The target is Fe2+ transport system protein A from Acidobacteriota, or possibly one domain of it. The binding site is a patch of strands, largely hydrophobic with charged residues alongside, plus a loop and part of a helix.

Target sequence: MHLAELNRGEKAHVLGVAQGEAYCHLCSLGLNSGAEVELVRSLSGKSLLIVRVDGFDIALRGETAATVKIALERAR

Starting binder: NNMSSKELIIKIASIKWKVERAAAKGGKKALKKGVGLFSAGIYKSLLTMLRKHKKETKDPDMKEVFEELEEFLEEMIELKKEFQ

Modelled complex:
Amino acid sequence: MHLAELNRGEKAHVLGVAQGEAYCHLCSLGLNSGAEVELVRSLSGKSLLIVRVDGFDIALRGETAATVKIALERAR
Amino acid sequence: NNMSSKELIIKIASIKWKVERAAAKGGKKALKKGVGLFSAGIYKSLLTMLRKHKKETKDPDMKEVFEELEEFLEEMIELKKEFQ
């Protein structure tokens, strides 16, 4: 499952980021393995996402978010 | 003008993130460090662009994000004055 597939209010943790030029940038924003993420809101049909990473909000393009692998929390 | 609303939101949110993380320890010293990562001119230029985009947008969710970022930029400009 990828971060771009996260729905509003869902919480997840990062499994990893696909290798490439975005890898270092996303890691510098705290999108490392084990980081907690939550979708705060999606904009322009999910072309832009506001994502909460360990309590701090960032903005990502949907295509960038699709490079971030996640596992849903609270799946019980 | 030459920056899309999405690009502007991404840029300002990145700046906000950097400022807030630098200030996260708390206290006046950490806040001054965070606010000081960017010049007053940068904060003011971004605020001017953001207000134009906010006025033009028809999407209420986008407008709400612009309002949040507007408050952030206004706060940074005010803190820059206080820390002179």

The binder is an 84-residue miniprotein that meets the site with helices 1 and 4. All structures and binding effects here are computed, not measured. Each mutant is built on the parent, meaning the best design so far, and compared with it. Residues belong to the binder unless marked as the target's.

## Mutant 1: E7→Q/I10→Q

In helix 1, E7 forms a salt bridge with target R61, and I10 rests against target L48, A59 and R61. Predicted affinity after the change stands below the parent's. The complex cannot be modelled reliably. Losing the charge pair or putting an amide against a hydrophobic surface could each be responsible.

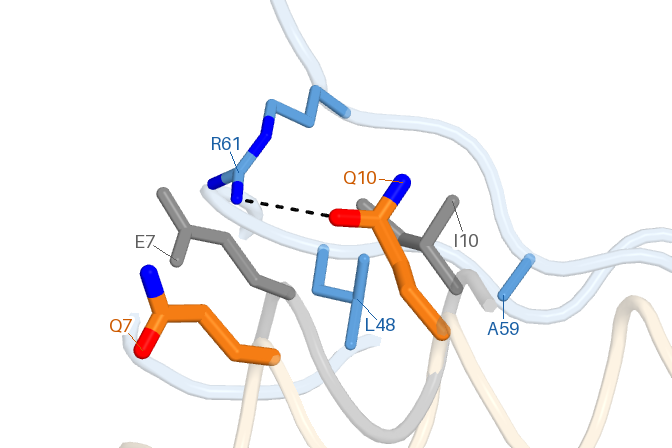
E7→Q/I10→Q beside target L48, A59 and R61, with old side chains gray, new ones orange and target residues blue. Here and below, any dashes link polar atoms that lie close in one sampled model; the description keeps to bonds found in a majority of the models.

## Mutant 2: I10→A/A13→I

I10 lies against target L48, A59 and R61, while A13, a helical turn away, only grazes target D57 and A59. Carrying both substitutions, the binder is predicted to be much stronger, and it becomes the parent.

A10 just reaches target A59, but I13 nestles against target I50, I58 and A59. In helix 4, V65 gains target I50 and D61 pairs with target R8. Moving the bulk along helix 1 probably seats the binder better on the strands, though the two substitutions share the credit.

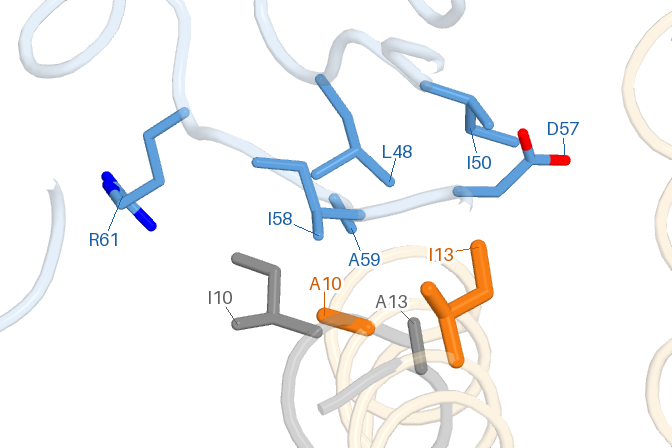
I10→A/A13→I near target L48, I50, I58 and A59.

## Mutant 3: A10→S/R21→E/E64→I/V65→D

A10 brushes target A59, and R21 leans on target F56. E64 pairs with target R8 and R41, and V65 contacts target R41, L43 and I50. In the prediction, this mutant performs far worse than the parent. Its placement is uncertain, but salt bridges are removed and a carboxylate replaces a hydrophobic contact, both plausible costs.

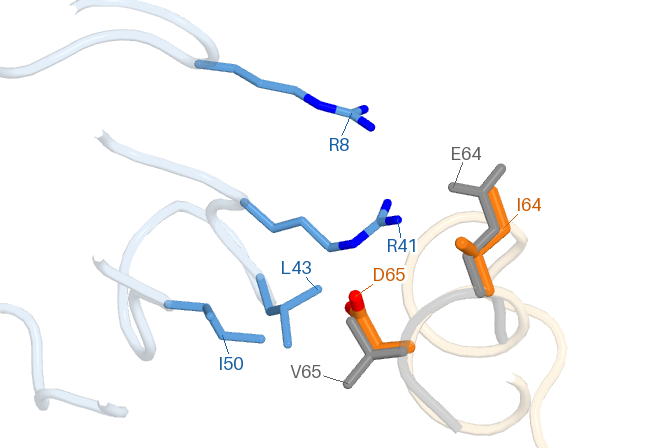
E64→I/V65→D laid onto the parent's pose, with target R8, R41, L43 and I50.

## Mutant 4: K6→R/E20→A/A24→G/D61→S

K6 lies along target S44 and L48 and hydrogen-bonds to target S47. E20 contacts target F56, which A24 skims, and D61 pairs with target R8. The computed verdict is much weaker binding. No dependable complex emerges. Shorter side chains may leave target F56 uncovered, and glycine tends to loosen a helix.

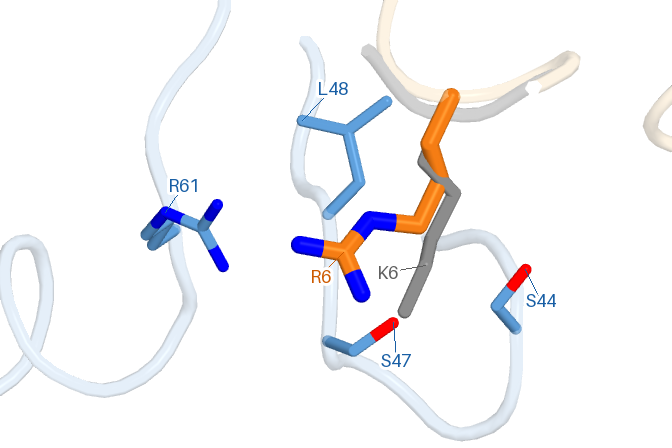
K6→R beside target S44, S47, L48 and R61.

## Mutant 5: I13→L/E20→W/R21→A/E64→H

I13 sits against target I50, I58 and A59, E20 and R21 flank target F56, and E64 pairs with target R8 and R41. With these substitutions, modelled binding drops sharply, and the binder has no well-defined position. Leucine branches differently from isoleucine and may fit less well, but the bulky tryptophan and lost charges are also suspects.

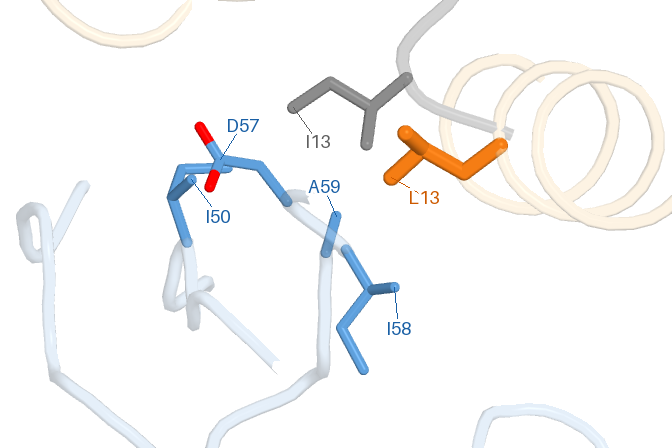
I13→L beside target I50, D57, I58 and A59.

## Mutant 6: K6→S/D61→N/M62→F/E64→D

K6 contacts target S44, S47 and L48, and M62 contacts target L43. D61 and E64 both pair with target R8, and E64 also with target R41. Affinity is predicted to fall below the parent's.

S6 hydrogen-bonds to target S44 but no longer reaches L48 there. F62 keeps target L43, N61 makes only glancing contacts, and D64 retains just target R41. E68 loses its bridge to that arginine and ends up near the like-charged target D57. The thinner charge network probably contributes.

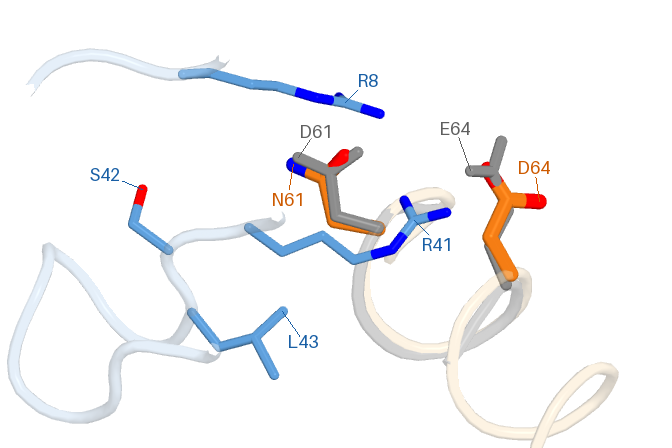
D61→N/E64→D near target R8, R41 and L43.

## Mutant 7: W17→R/S39→P

W17, in helix 1, covers target L29 and I58, while S39 lies in a loop with no lasting target contact. The resulting binder is expected to be far weaker than the parent.

R17 keeps target L29 and hydrogen-bonds to the backbone of target S28, but gives up target I58. The bridge from D61 to target R8 also goes. Reduced hydrophobic cover is a likely cost, and P39, though clear of the target, might disturb its loop.

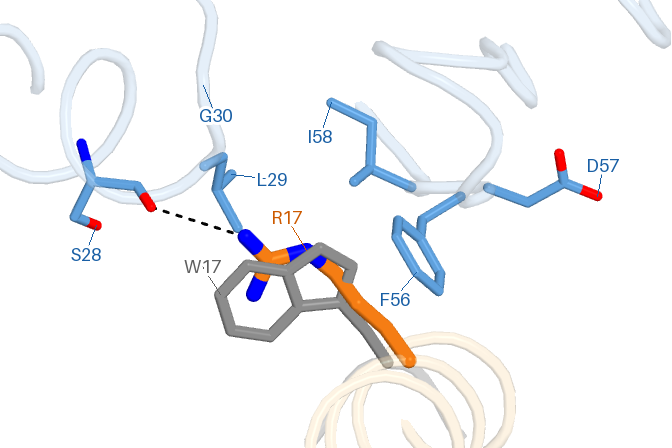
W17→R near target S28, L29, F56 and I58.

## Mutant 8: K6→R/W17→F/R21→E/D61→K

K6 meets target S44, S47 and L48, W17 meets target L29 and I58, R21 meets target F56, and D61 pairs with target R8. Against the target, this mutant is computed to perform much worse. Without a trustworthy structure we can only suggest causes: phenylalanine covers less than tryptophan, and K61 would put a positive charge near target arginines.

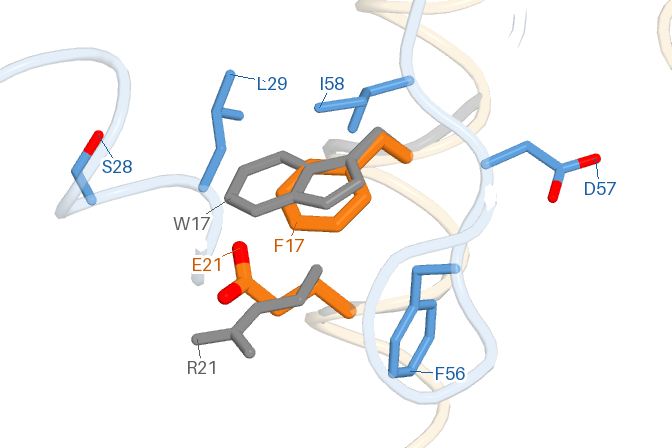
W17→F/R21→E laid onto the parent's pose, with target L29, F56 and I58.

## Mutant 9: I13→L/E20→Y/A24→W/M62→W

I13 contacts target I50, I58 and A59, and M62 contacts target L43. E20 and, faintly, A24 touch target F56. The prediction is a large loss of binding, with no settled arrangement of the two proteins. The added aromatic rings may crowd the interface, although I13→L, shared with mutant 5, could also matter.

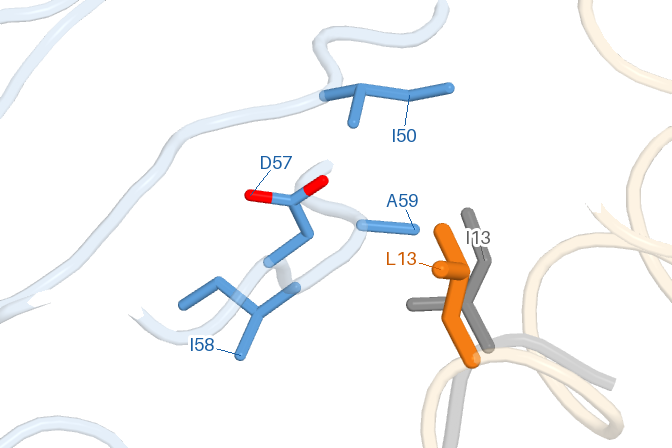
I13→L against target I50, I58 and A59.

## Mutant 10: K6→R/A10→Q/D61→K/V65→F

K6 and A10 face the target around L48 and A59 respectively. D61 pairs with target R8, and V65 fits against target R41, L43 and I50. Binding falls steeply in the model, which cannot place the binder with confidence. Every side chain grows and one reverses its charge, so crowding and repulsion are both plausible.

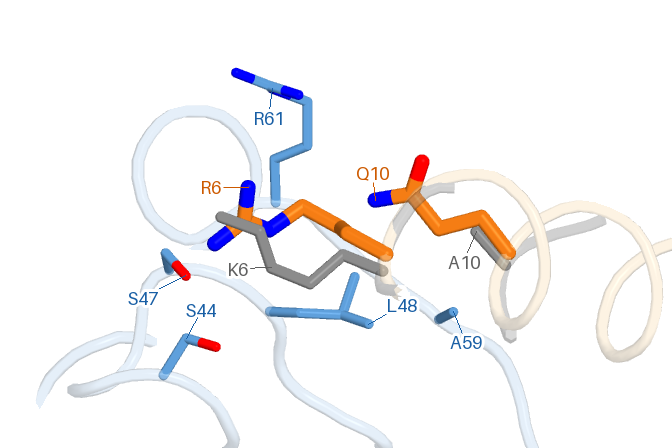
K6→R/A10→Q laid onto the parent's pose, with target S47, L48, A59 and R61.

## Mutant 11: R21→M/A24→Y/D61→Q/V65→F

R21 and A24 border target F56, D61 pairs with target R8, and V65 contacts target R41, L43 and I50. Computed affinity lands far below the parent's, and the binding geometry is unresolved. V65→F recurs from mutant 10, hinting that a ring is too large here, but it is never tested alone.

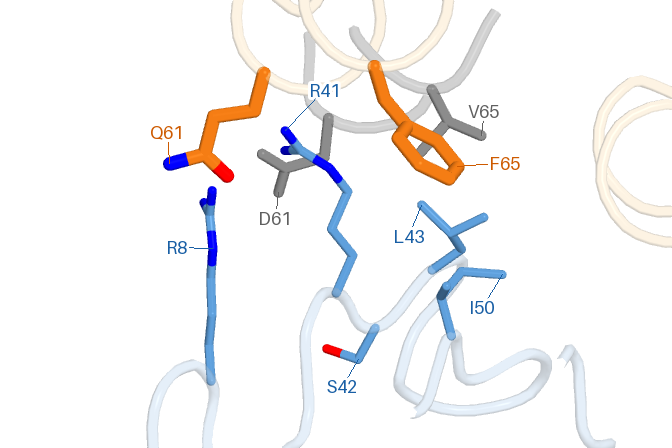
D61→Q/V65→F near target R8, R41, L43 and I50.

## Mutant 12: E20→Q/M62→E

E20 rests on target F56 and M62 on target L43. With both replaced, the binder is predicted to be about as strong as the parent, which we keep. Q20 and E62 preserve those contacts. Both positions may use mainly the carbon stems of their side chains, leaving some freedom in the charge at the tip.

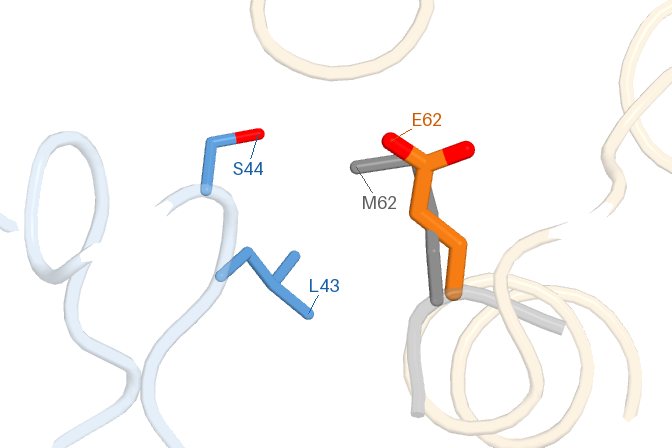
M62→E beside target L43 and S44.

## Mutant 13: K18→I/E56→A/M62→I/E82→I

Only M62 has a steady target contact, with L43. K18, E56 and E82 lie in helices 1, 3 and 4. This mutant performs better in the prediction and becomes the parent.

I62 still meets target L43, the other new residues stay clear of the target, and D61 loses its bridge to target R8. The contacts do not explain the gain, and no single substitution can be credited.

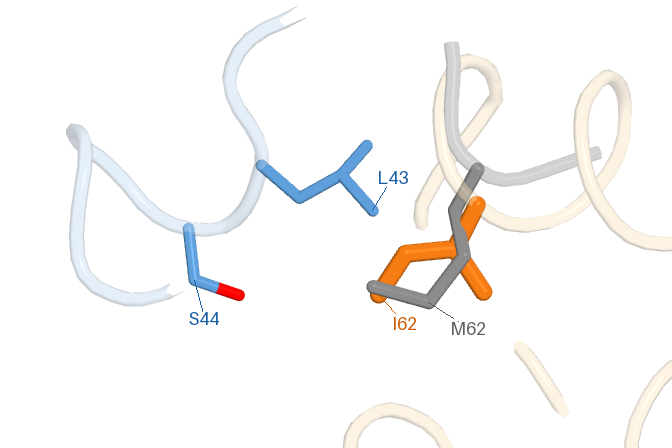
M62→I beside target L43 and S44.

## Mutant 14: A10→M/I13→W

A10 lightly touches target A59, and I13 lies against target I50, I58 and A59. The modelled result is much weaker binding.

Locally, contacts grow: M10 reaches target L48, L60 and R61, and W13 adds target D57, including a hydrogen bond to its backbone. Elsewhere, K6 loses target S44, E20 loses target F56, and V65 loses target I50. The larger side chains probably prop the binder away from the rest of the site.

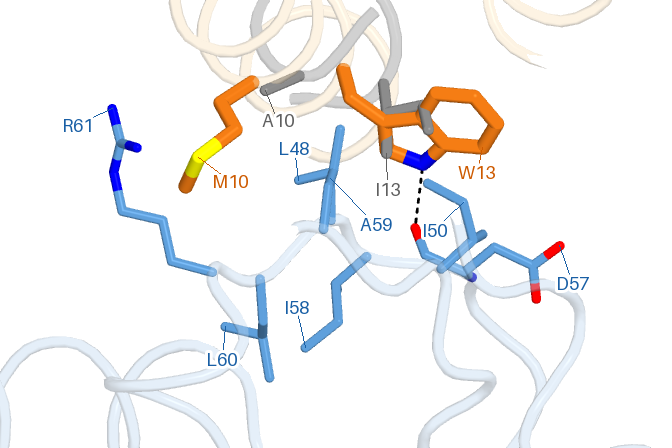
A10→M/I13→W near target L48, I50, D57, A59 and R61.

## Mutant 15: W17→R

In this parent, W17 spans target L29, F56 and I58. With arginine in its place, predicted binding drops. R17 hydrogen-bonds to the backbone of target S28 and L29 and still leans on the latter, but leaves target F56 and I58. This isolated substitution suggests that the broad ring is worth more than the new hydrogen bonds.

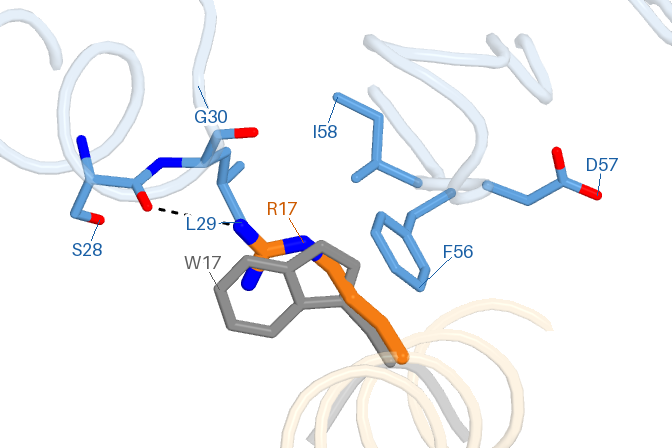
W17→R with target S28, L29, F56 and I58.

## Mutant 16: K6→R/I9→N/R21→A/E68→Y

K6 contacts target S44, S47 and L48, and I9 shares that leucine. R21 grazes target F56, and E68 pairs with target R41. Expected affinity stands well below the parent's, by a large margin, and no credible complex is found. Making position 9 polar and removing the salt bridge may both hurt.

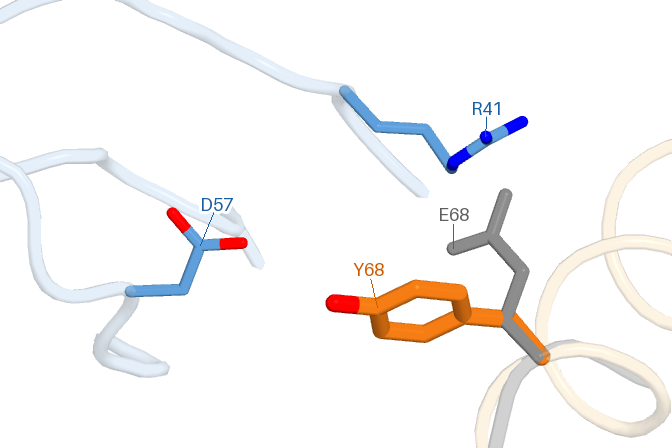
E68→Y laid onto the parent's pose, with target R41 and D57.

## Mutant 17: D61→G

D61 now only skims target R41 and L43. Carrying glycine, the binder is predicted to be weaker than the parent. G61 makes the same faint contacts, so these do not explain the loss. Glycine may destabilize helix 4, or the negative charge may help at a distance.

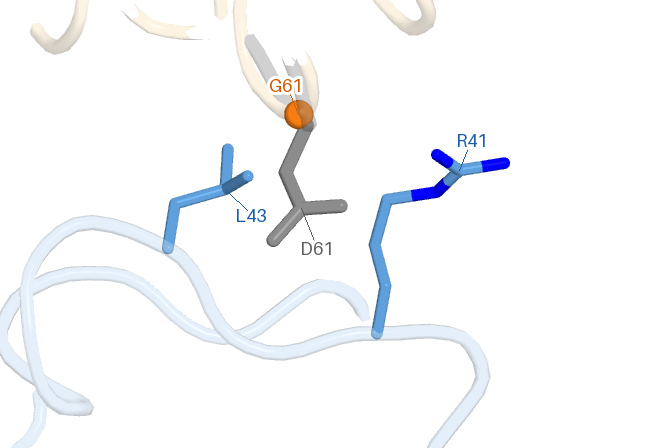
D61→G near target R41 and L43.

## Mutant 18: I13→F/A24→P

I13 contacts target I50, I58 and A59, and A24 brushes target F56. In the model, this mutant performs far worse than the parent.

F13 adds target D57, but P24 has no lasting contact, K6 loses target S44, and V65 loses target I50. The last two losses echo mutant 14, again suggesting too much bulk at 13. Proline may also distort helix 1.

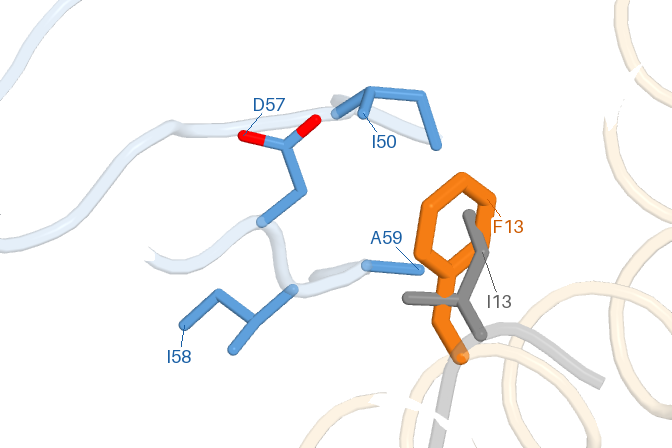
I13→F beside target I50, D57, I58 and A59.

## Mutant 19: K6→L

K6 lies against target S44 and L48 and hydrogen-bonds to target S47. The prediction for leucine is stronger binding, and the substitution is kept.

L6 gives up the hydrogen bond and settles against target L43 and L48, while I9 also gains target L43. A compact cluster of hydrophobic side chains probably outweighs an exposed polar contact.

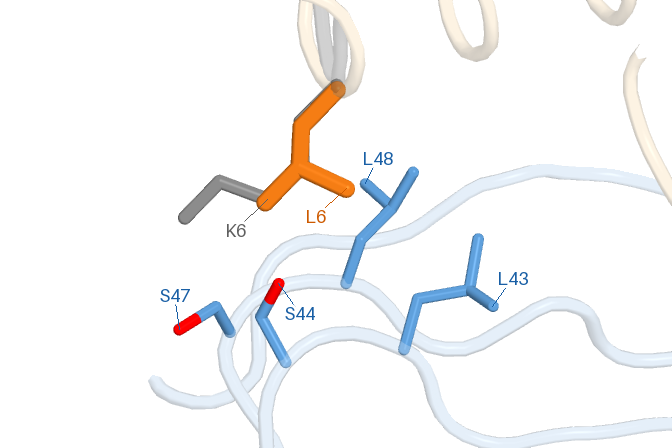
K6→L beside target L43, S44, S47 and L48.

## What this target wants

Mutant 19 is the best design overall, predicted to bind far better than the start, with a confidently modelled interface. It carries K6→L/I10→A/A13→I/K18→I/E56→A/M62→I/E82→I.

Final binder: NNMSSLELIAKIISIKWIVERAAAKGGKKALKKGVGLFSAGIYKSLLTMLRKHKKATKDPDIKEVFEELEEFLEEMIELKKIFQ

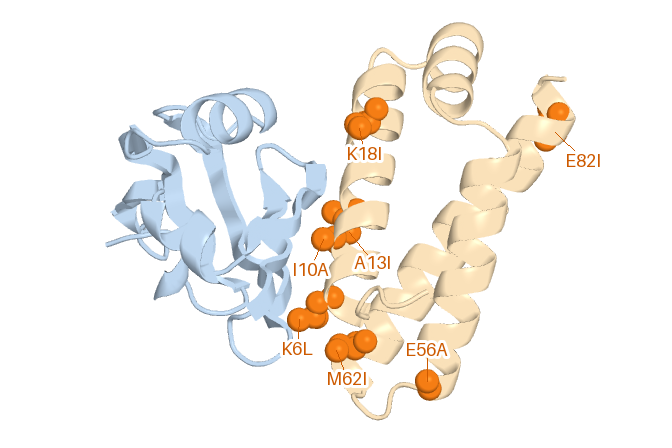
The final complex, with the target pale blue, the binder pale orange and side chains that differ from the start as orange spheres.

The predictions favor a hydrophobic stripe along helix 1. L6 and I9 cover target L43 and L48, a small A10 accompanies I13 on target I50, I58 and A59, and W17 spans target L29, F56 and I58. From helix 4, they favor a compact V65 against target L43 and I50, with E64 and E68 pairing with target R41. Positions 20 and 62 appear to accept some changes of charge.

The predictions discourage arginine at 17 and glycine at 61, each tested alone. From combined substitutions, and so less certainly, they also discourage arginine at 6, leucine or aromatic rings at 13, a ring or charge at 65, and proline or glycine at 24. Above all, they favor side chains sized to let both helices sit against the target together, even when larger ones would make more local contacts.